The target is an isochorismatase hydrolase from the Terrabacteria group. Its binding site is a patch of helices and loops where leucines and a phenylalanine lie beside histidines and charged side chains. A 63-residue minibinder meets this patch with two helices.

Target sequence: MSEALLIVDVQGGFINDFTHHIPQRIVQLIERDRYSPILFTRFINQPDAPYSRFLGWEGCNCEPETNMAPELESFAEQDLIFSKLGLCGLPNELADYLQQQNIKSLLIVGIDTDMCVLKIAMDIFDLGIEPIVLTDCCASTAGLQAHLAGLAVLSRNIGATRLRDAGLGGGMLAAP

Starting binder sequence: MPYKGKYSKRIRKDVEEFLEKLREKMKATGRDLDPEDLENLDYAKIYLRLHGFSEEEISKFKV

In silico complex, binder last:
């Protein structure tokens, strides 16, 4: 297995009624196929950051909310976890890593389809790295309609052929 | 994380709200669903499967 995988913000603070299936679904993905490298982003909110100032949201600023979902801990190598300090997009350190390792395409899973997943996929696109979003391994903390809105924007920005079903069963199929 | 009951109710409500928006769109435009709406409806069924709904239960979700 030679494909690189990025797991976006699958943390305690982002697990709710709509996203609770995501950690185990990603475990199933990793256990079915071998990915190398397996990369993580971890959102850590900051005082006076845009989320507080503009959205009035203070969540995910400390443990346990900032902790990786426990199902994924055994796959997380410490030097391959890239923290985002009050940021939604691709961290500079991760961008540097992707270019240093000459990674040409990246499979993207995680939370939220319509926020950090969306922005990171477009940032990766701008680096000339092919982003591939595994749609049935992504979800939105705001539910189905937010997820679908995220997919519509992604389809326009990175191309519909880069929104793919992971093939785990029960996955999304393009309607004829 | 095996959450039965509570999450099932939330997921059912989530999908029903989506279906209601599709019905409202059809009423407002006087037209059948467009291709994007049909794709999203298909995904709503996948979404239910991902959350553990049976095919029998899924078949009850209609525009």
């Amino acid at each position: 297995m030679s494909e690189a995988l990025l797991i976006v913000d699958v943390q305690g603070g982002f697990i709710n009624d709509f996203t609770h299936h995501i950690p185990q679904r990603i475990v199933q993905l990793i256990e079915r196929d071998r990915y190398s490298p397996i990369l993580f982003t971890r959102f850590i909110n900051q005082p006076d950051a845009p989320y507080s100032r503009f959205l009035g949201w203070e969540g995910c600023n400390c443990e346990p909310e900032t902790n990786m979902a426990p199902e994924l801990e055994s796959f997380a190598e410490q030097d391959l976890i890239f923290s985002k300090l009050g940021l939604c997009g691709l961290p500079n350190e991760l961008a540097d890593y992707l270019q240093q390792q000459n990674i040409k395409s990246l499979l993207i899973v995680g939370i939220d389809t319509d926020m950090c997943v969306l922005k990171i996929a477009m940032d990766i696109f701008d680096l000339g790295i092919e982003p591939i979003v595994l749609t049935d391994c992504c979800a939105s903390t705001a539910g189905l309609q937010a997820h679908l809105a995220g997919l519509a924007v992604l389809s326009r920005n990175i191309g519909a052929t880069r929104l793919r079903d992971a093939g785990l069963g029960g996955g999304m199929l393009a309607a004829p | 994380m095996p959450y039965k009951g509570k999450y099932s109710k939330r997921i059912r409500k989530d999908v029903e709200e989506f279906l209601e928006k599709l019905r409202e769109k059809m009423k407002a435009t006087g037209r059948d669903l467009d291709p994007e709406d049909l794709e999203n409806l298909d995904y709503a069924k996948i979404y239910l499967r991902l959350h553990g709904f049976s095919e029998e239960e899924i078949s009850k979700f209609k525009v």

All structures and binding effects described here come from computation rather than experiment.

On the binder's first helix, Tyr7, Arg10 and Ile11 lie against target Asp17, Phe18 and His20, while Asp14, Phe18 and Lys21 reach the target stretch from Gly143 to Leu148. On its second helix, Asn40, Tyr43 and Tyr47 cover target Leu144 and Leu148, Leu50 rests on target Arg25, and His51 meets target His20 and His21. Substitutions always refer to the binder, and each mutant is made from, and compared with, the best design so far.

The first mutant combines K21V and I46T, and the predicted effect is positive. Lys21 hydrogen-bonds to target Gln145, which the shorter valine only grazes, and neither residue at position 46 makes a lasting contact. Binder His51 gains packing against target Phe18 and trades its packing on target His20 for a hydrogen bond. That adjustment may explain the gain, though neither substitution can be credited alone. Both are kept.

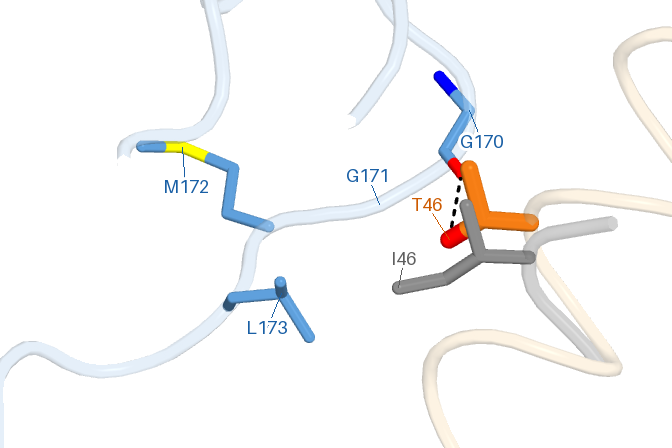
I46T near target Gly170, Gly171 and Met172, with the old side chain gray, the new one orange and target residues blue. Only one of the repeated predictions is pictured each time, with dashes for its possible hydrogen bonds; the description keeps to bonds found in a majority of the models.

Y7E with F18N is expected to reduce affinity sharply. In the first helix, Tyr7 lies against target Asp17 and His20, and binder Phe18 covers target Leu144, Gln145 and Leu148. The mutant has no reliable bound structure. Plausibly, glutamate is repelled by the aspartate, or asparagine is too small and polar for the leucines.

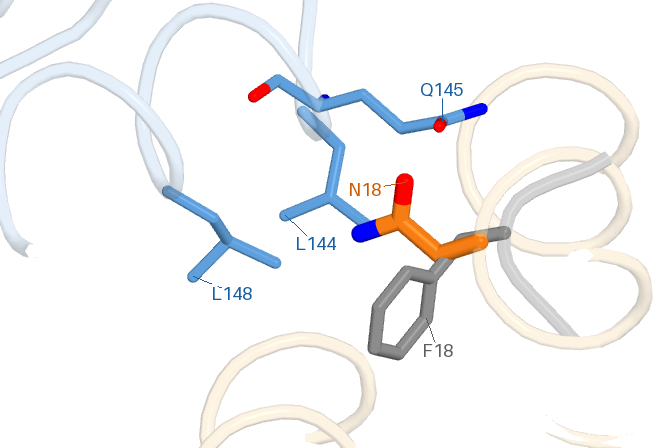
F18N, overlaid on the earlier pose, with target Leu144, Gln145 and Leu148.

H51W alone is predicted to be very harmful. His51, on the second helix, fits against target Phe18 and His21 and hydrogen-bonds to target His20. With tryptophan, the binder cannot be placed with confidence, which suggests that the larger ring cannot reproduce this close polar fit.

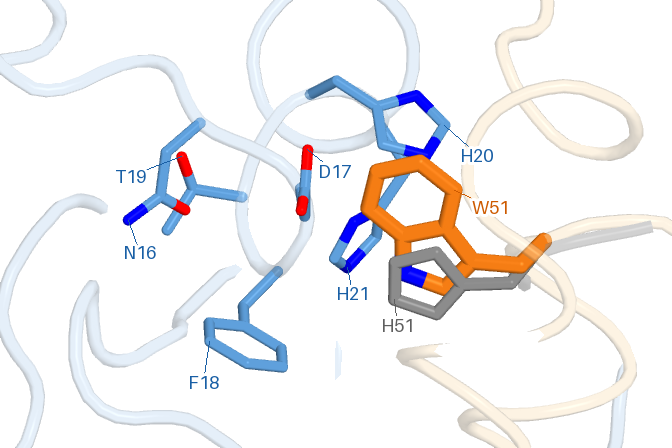
H51W, overlaid on the earlier pose, with target Asn16 through His21.

For Y7S with T46F, the predicted effect is strongly negative. Serine removes the ring that lies on target Asp17 and His20, while phenylalanine adds bulk at a second-helix position with no stable target contact. The binding mode becomes uncertain, and either change could be responsible.

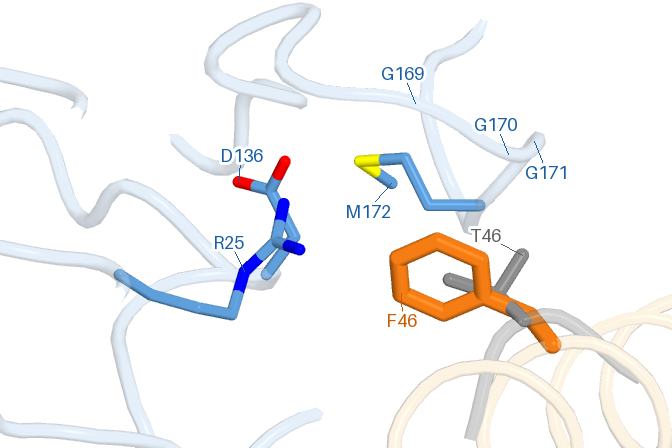
T46F with target Arg25, Asp136 and Gly169 through Met172.

The next mutant carries F18G, E39D, D42E and R49K and is expected to lose much affinity. The three second-helix changes preserve charge, and of the residues replaced there only Arg49 has a steady contact, with target Gly170. Glycine strips away the ring covering target Leu144 and Leu148 and tends to destabilize helices. It is the likeliest reason that no convincing complex emerges, although it is not tested alone.

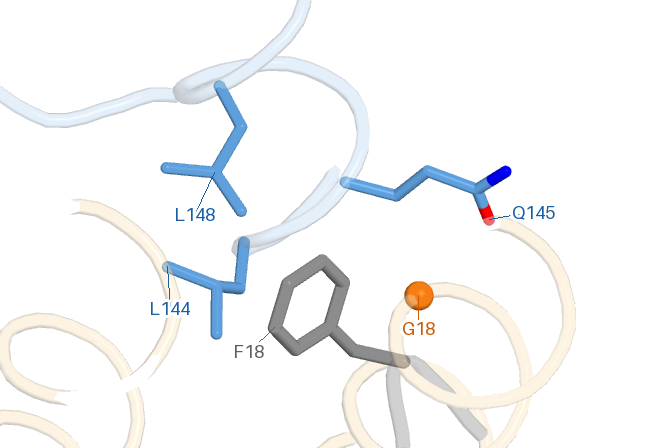
F18G with target Leu144, Gln145 and Leu148.

Y47F is predicted to do considerable harm. Tyr47, in the second helix, rests on target Leu144, and phenylalanine lacks only its hydroxyl, yet the mutant has no dependable placement. The hydroxyl seems to matter, but the contacts do not show why.

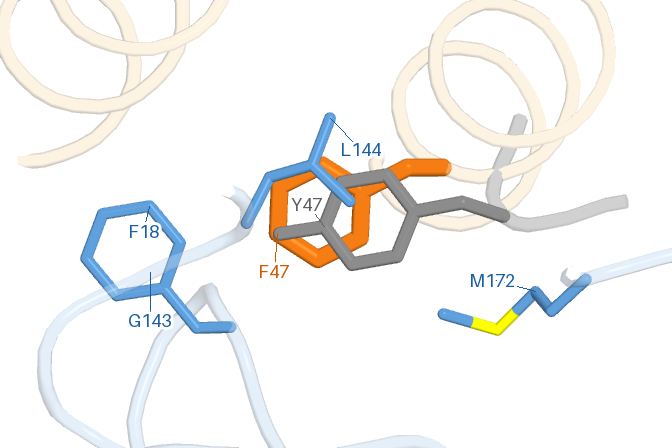
Y47F with target Phe18, Gly143, Leu144 and Met172.

Pairing Y7F with R49L has a large negative predicted effect. Here the contacts largely survive: Phe7 still lies on target Asp17 and His20, and Leu49 on target Gly170. Elsewhere, binder Tyr43 loses a hydrogen bond to the backbone of target Thr135. The pair also removes a hydroxyl and a positive charge, but the contacts hardly account for so large a drop.

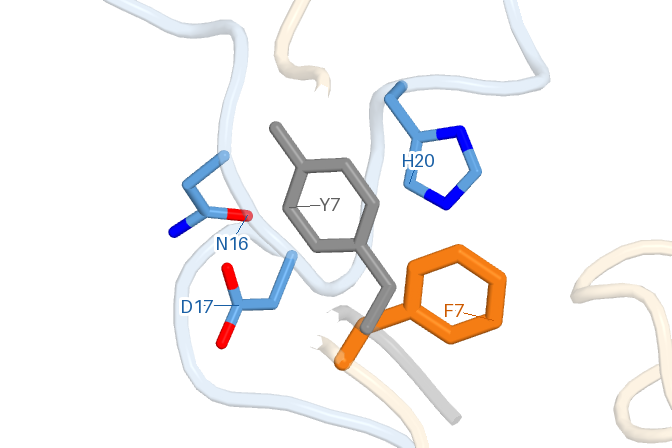
Y7F with target Asn16, Asp17 and His20.

E17Y with E39F is expected to reduce affinity greatly. Binder Glu17, in the first helix, only brushes target Gln145, and Glu39, in the second, has no persistent partner. No trustworthy pose results. Exchanging two charged, helix-friendly residues for aromatic ones may disturb the binder itself, since little direct contact is at stake.

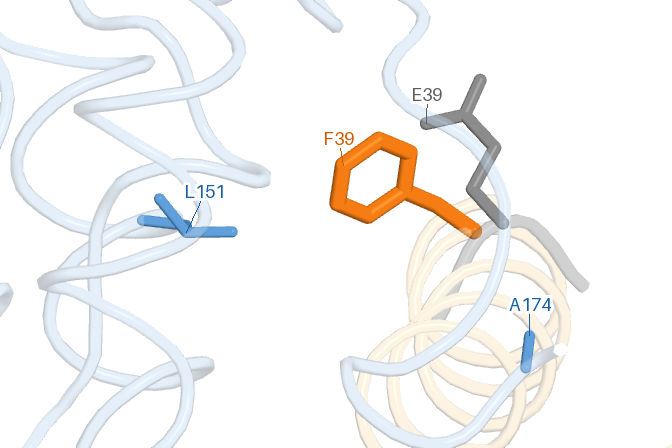
E39F with target Leu151 and Ala174.

Together, Y7E, R10Q, I11V and L50Y are predicted to be highly harmful. The first three alter the helix face that meets target Asp17, Phe18 and His20, moving its charge toward negative beside an aspartate. The fourth puts a bulkier ring where Leu50 fits against target His21 and Arg25. The complex becomes poorly defined, and the causes cannot be separated.

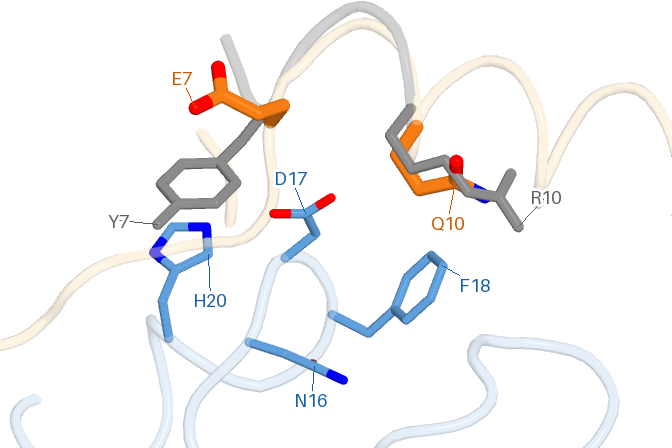
R10Q and Y7E, overlaid on the earlier pose, with target Asn16, Asp17, Phe18 and His20.

With I11F and E36Y, the predicted effect is markedly negative. Binder Ile11 sits against target Phe18, whereas Glu36, on the second helix, scarcely reaches target Ala152. The mutant finds no clear docking position. Crowding at position 11 is a reasonable guess, though the new tyrosine may contribute.

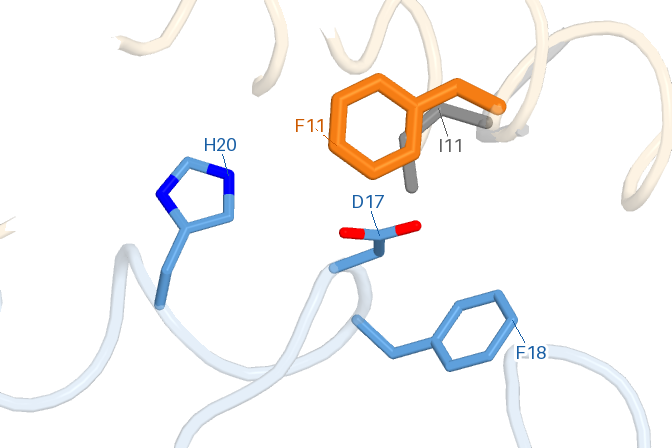
I11F with target Asp17, Phe18 and His20.

Y3V with R10Q is predicted to be harmless but brings no clear gain. Tyr3, in a binder loop, only skims target His20, and valine has no steady contact. Gln10 lies against target Asp17 and Phe18 as arginine does, and binder His51 regains packing on target His20. The positive charge at position 10 therefore seems dispensable here. Neither substitution is kept.

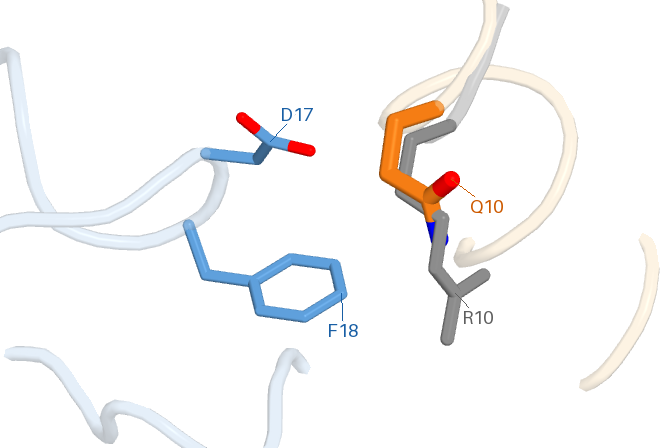
R10Q with target Asp17 and Phe18.

Y43R is expected to enhance affinity. Tyr43, on the second helix, contacts target Leu144, His147 and Leu148 and hydrogen-bonds to His147 and the Thr135 backbone. Arginine gives up both bonds and lies across target Leu148 and Leu151, while binder His51 adds packing on target His20. Arginine's long aliphatic stem can cover leucines while its charge stays in water, which may be the advantage. This mutant becomes the best design so far.

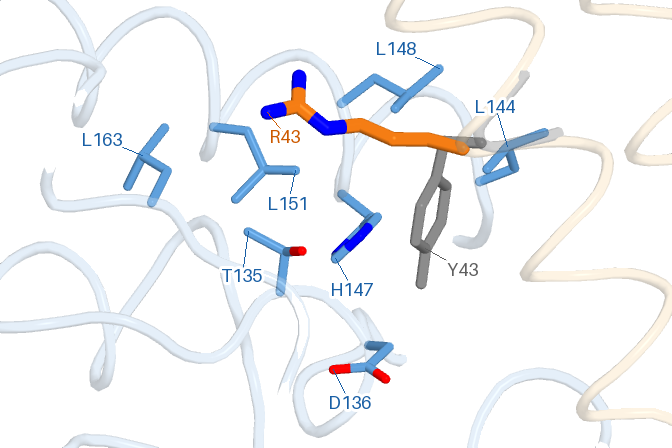
Y43R with target Thr135, Leu144, His147, Leu148 and Leu151.

R43D with H51N is predicted to be severely harmful. Aspartate is too short to span target Leu148 and Leu151 and brings a charge close to them. Asparagine can form hydrogen bonds, but lacks the ring that His51 sets against target Phe18, His20 and His21. Either loss could explain why the binding mode is unresolved.

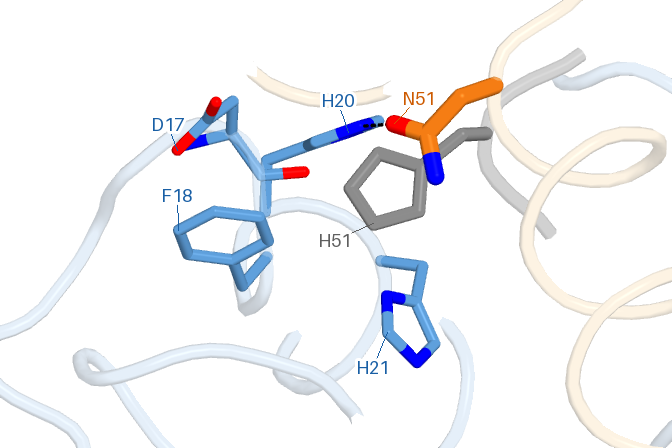
H51N with target Asp17, Phe18, His20 and His21.

For V15I with F18N, a steep fall in affinity is predicted. Binder Val15, in the first helix, makes only glancing contact with target Leu144, and isoleucine adds a single carbon. Asparagine again removes the ring covering target Leu144 and Leu148, and again no credible complex appears. The recurrence points toward binder Phe18, without isolating it.

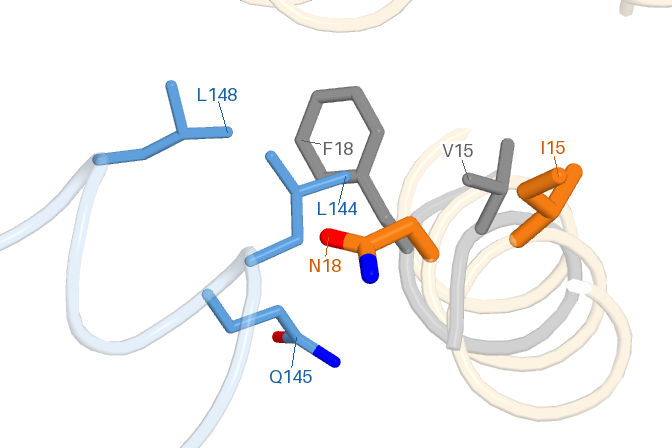
F18N and V15I, overlaid on the earlier pose, with target Leu144, Gln145 and Leu148.

Y7T with Y47N has a strongly negative predicted effect. Two binder rings give way to small polar groups, one beside target Asp17 and His20, the other on target Leu144, and the binder's position becomes uncertain. Since even phenylalanine is poorly tolerated at position 47, Y47N may be enough to explain this.

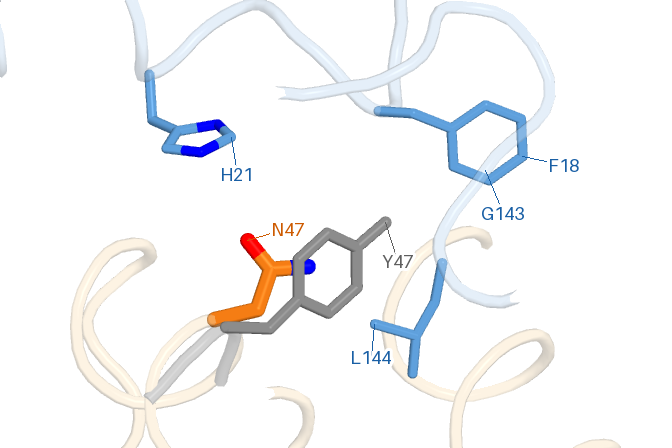
Y47N, overlaid on the earlier pose, with target Phe18, His21, Gly143 and Leu144.

The combination of Y3A, Y7V, S8A and D42S is predicted to be helpful. Val7 keeps the contact with target Asp17 but not His20, and the new residues at positions 3, 8 and 42 have no lasting target contacts. Binder Arg49 gains packing on target Gly170, while His51 loses its packing on target His20. Alanine at position 8 may steady the first helix, but the contacts do not explain the gain. Evidently position 7 needs no ring in this setting. All four substitutions are carried forward.

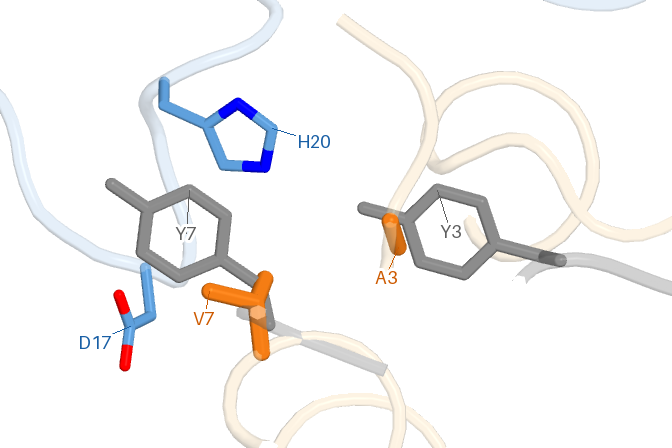
Y7V and Y3A with target Asp17 and His20.

H51S is expected to reduce affinity substantially. His51 hydrogen-bonds to target His20, His21 and the Phe18 backbone, and nestles against Phe18 and His21; serine retains none of this. Binder Tyr47 picks up target His21, but Ile11 loses target Phe18 and Arg49 loses target Gly171. The histidine appears to anchor its neighbors as well.

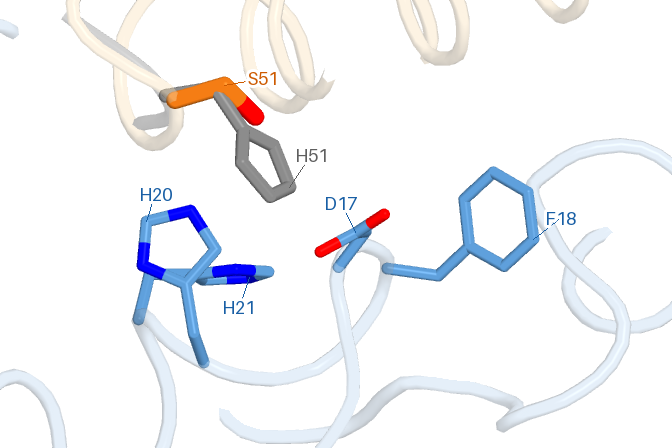
H51S with target Asp17, Phe18, His20 and His21.

The best design overall carries Y3A, Y7V, S8A, K21V, D42S, Y43R and I46T. Its predicted binding is far better than that of the starting design, and its interface is modelled with confidence.

Final binder sequence: MPAKGKVAKRIRKDVEEFLEVLREKMKATGRDLDPEDLENLSRAKTYLRLHGFSEEEISKFKV

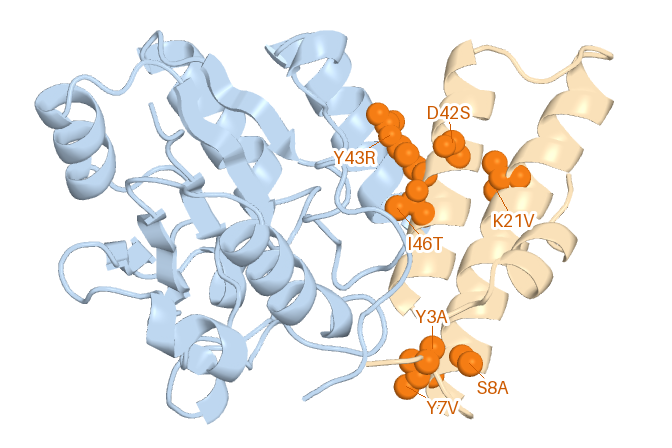
The final complex, with the target pale blue, the binder pale orange and side chains that differ from the start as orange spheres.

Against this target, the predictions favor a close polar fit at the histidines and broad cover of the leucines. Binder position 51 calls for histidine, hydrogen-bonded to target His20, His21 and the Phe18 backbone. Over target Leu144, Leu148 and Leu151, the favored binder residues are phenylalanine at 18, tyrosine with its hydroxyl at 47, and arginine at 43. Binder Asp14, bonded to the target Leu144 backbone, and Asn40, on target Leu148, also contribute contacts but are never varied.

Around these, the predictions support binder Ile11 against target Phe18, Leu50 against target His21 and Arg25, and Arg49 by target Gly170 and Gly171, though these are only changed in combination. Beside target Asp17, position 7 accepts valine or tyrosine, and position 10 accepts glutamine as well as the salt-bridging arginine. The predictions disfavor replacing His51 or Tyr47, and they disfavor combinations that shrink binder Phe18, put acidic residues at 7 or 43, or add aromatic bulk at the edge of the interface.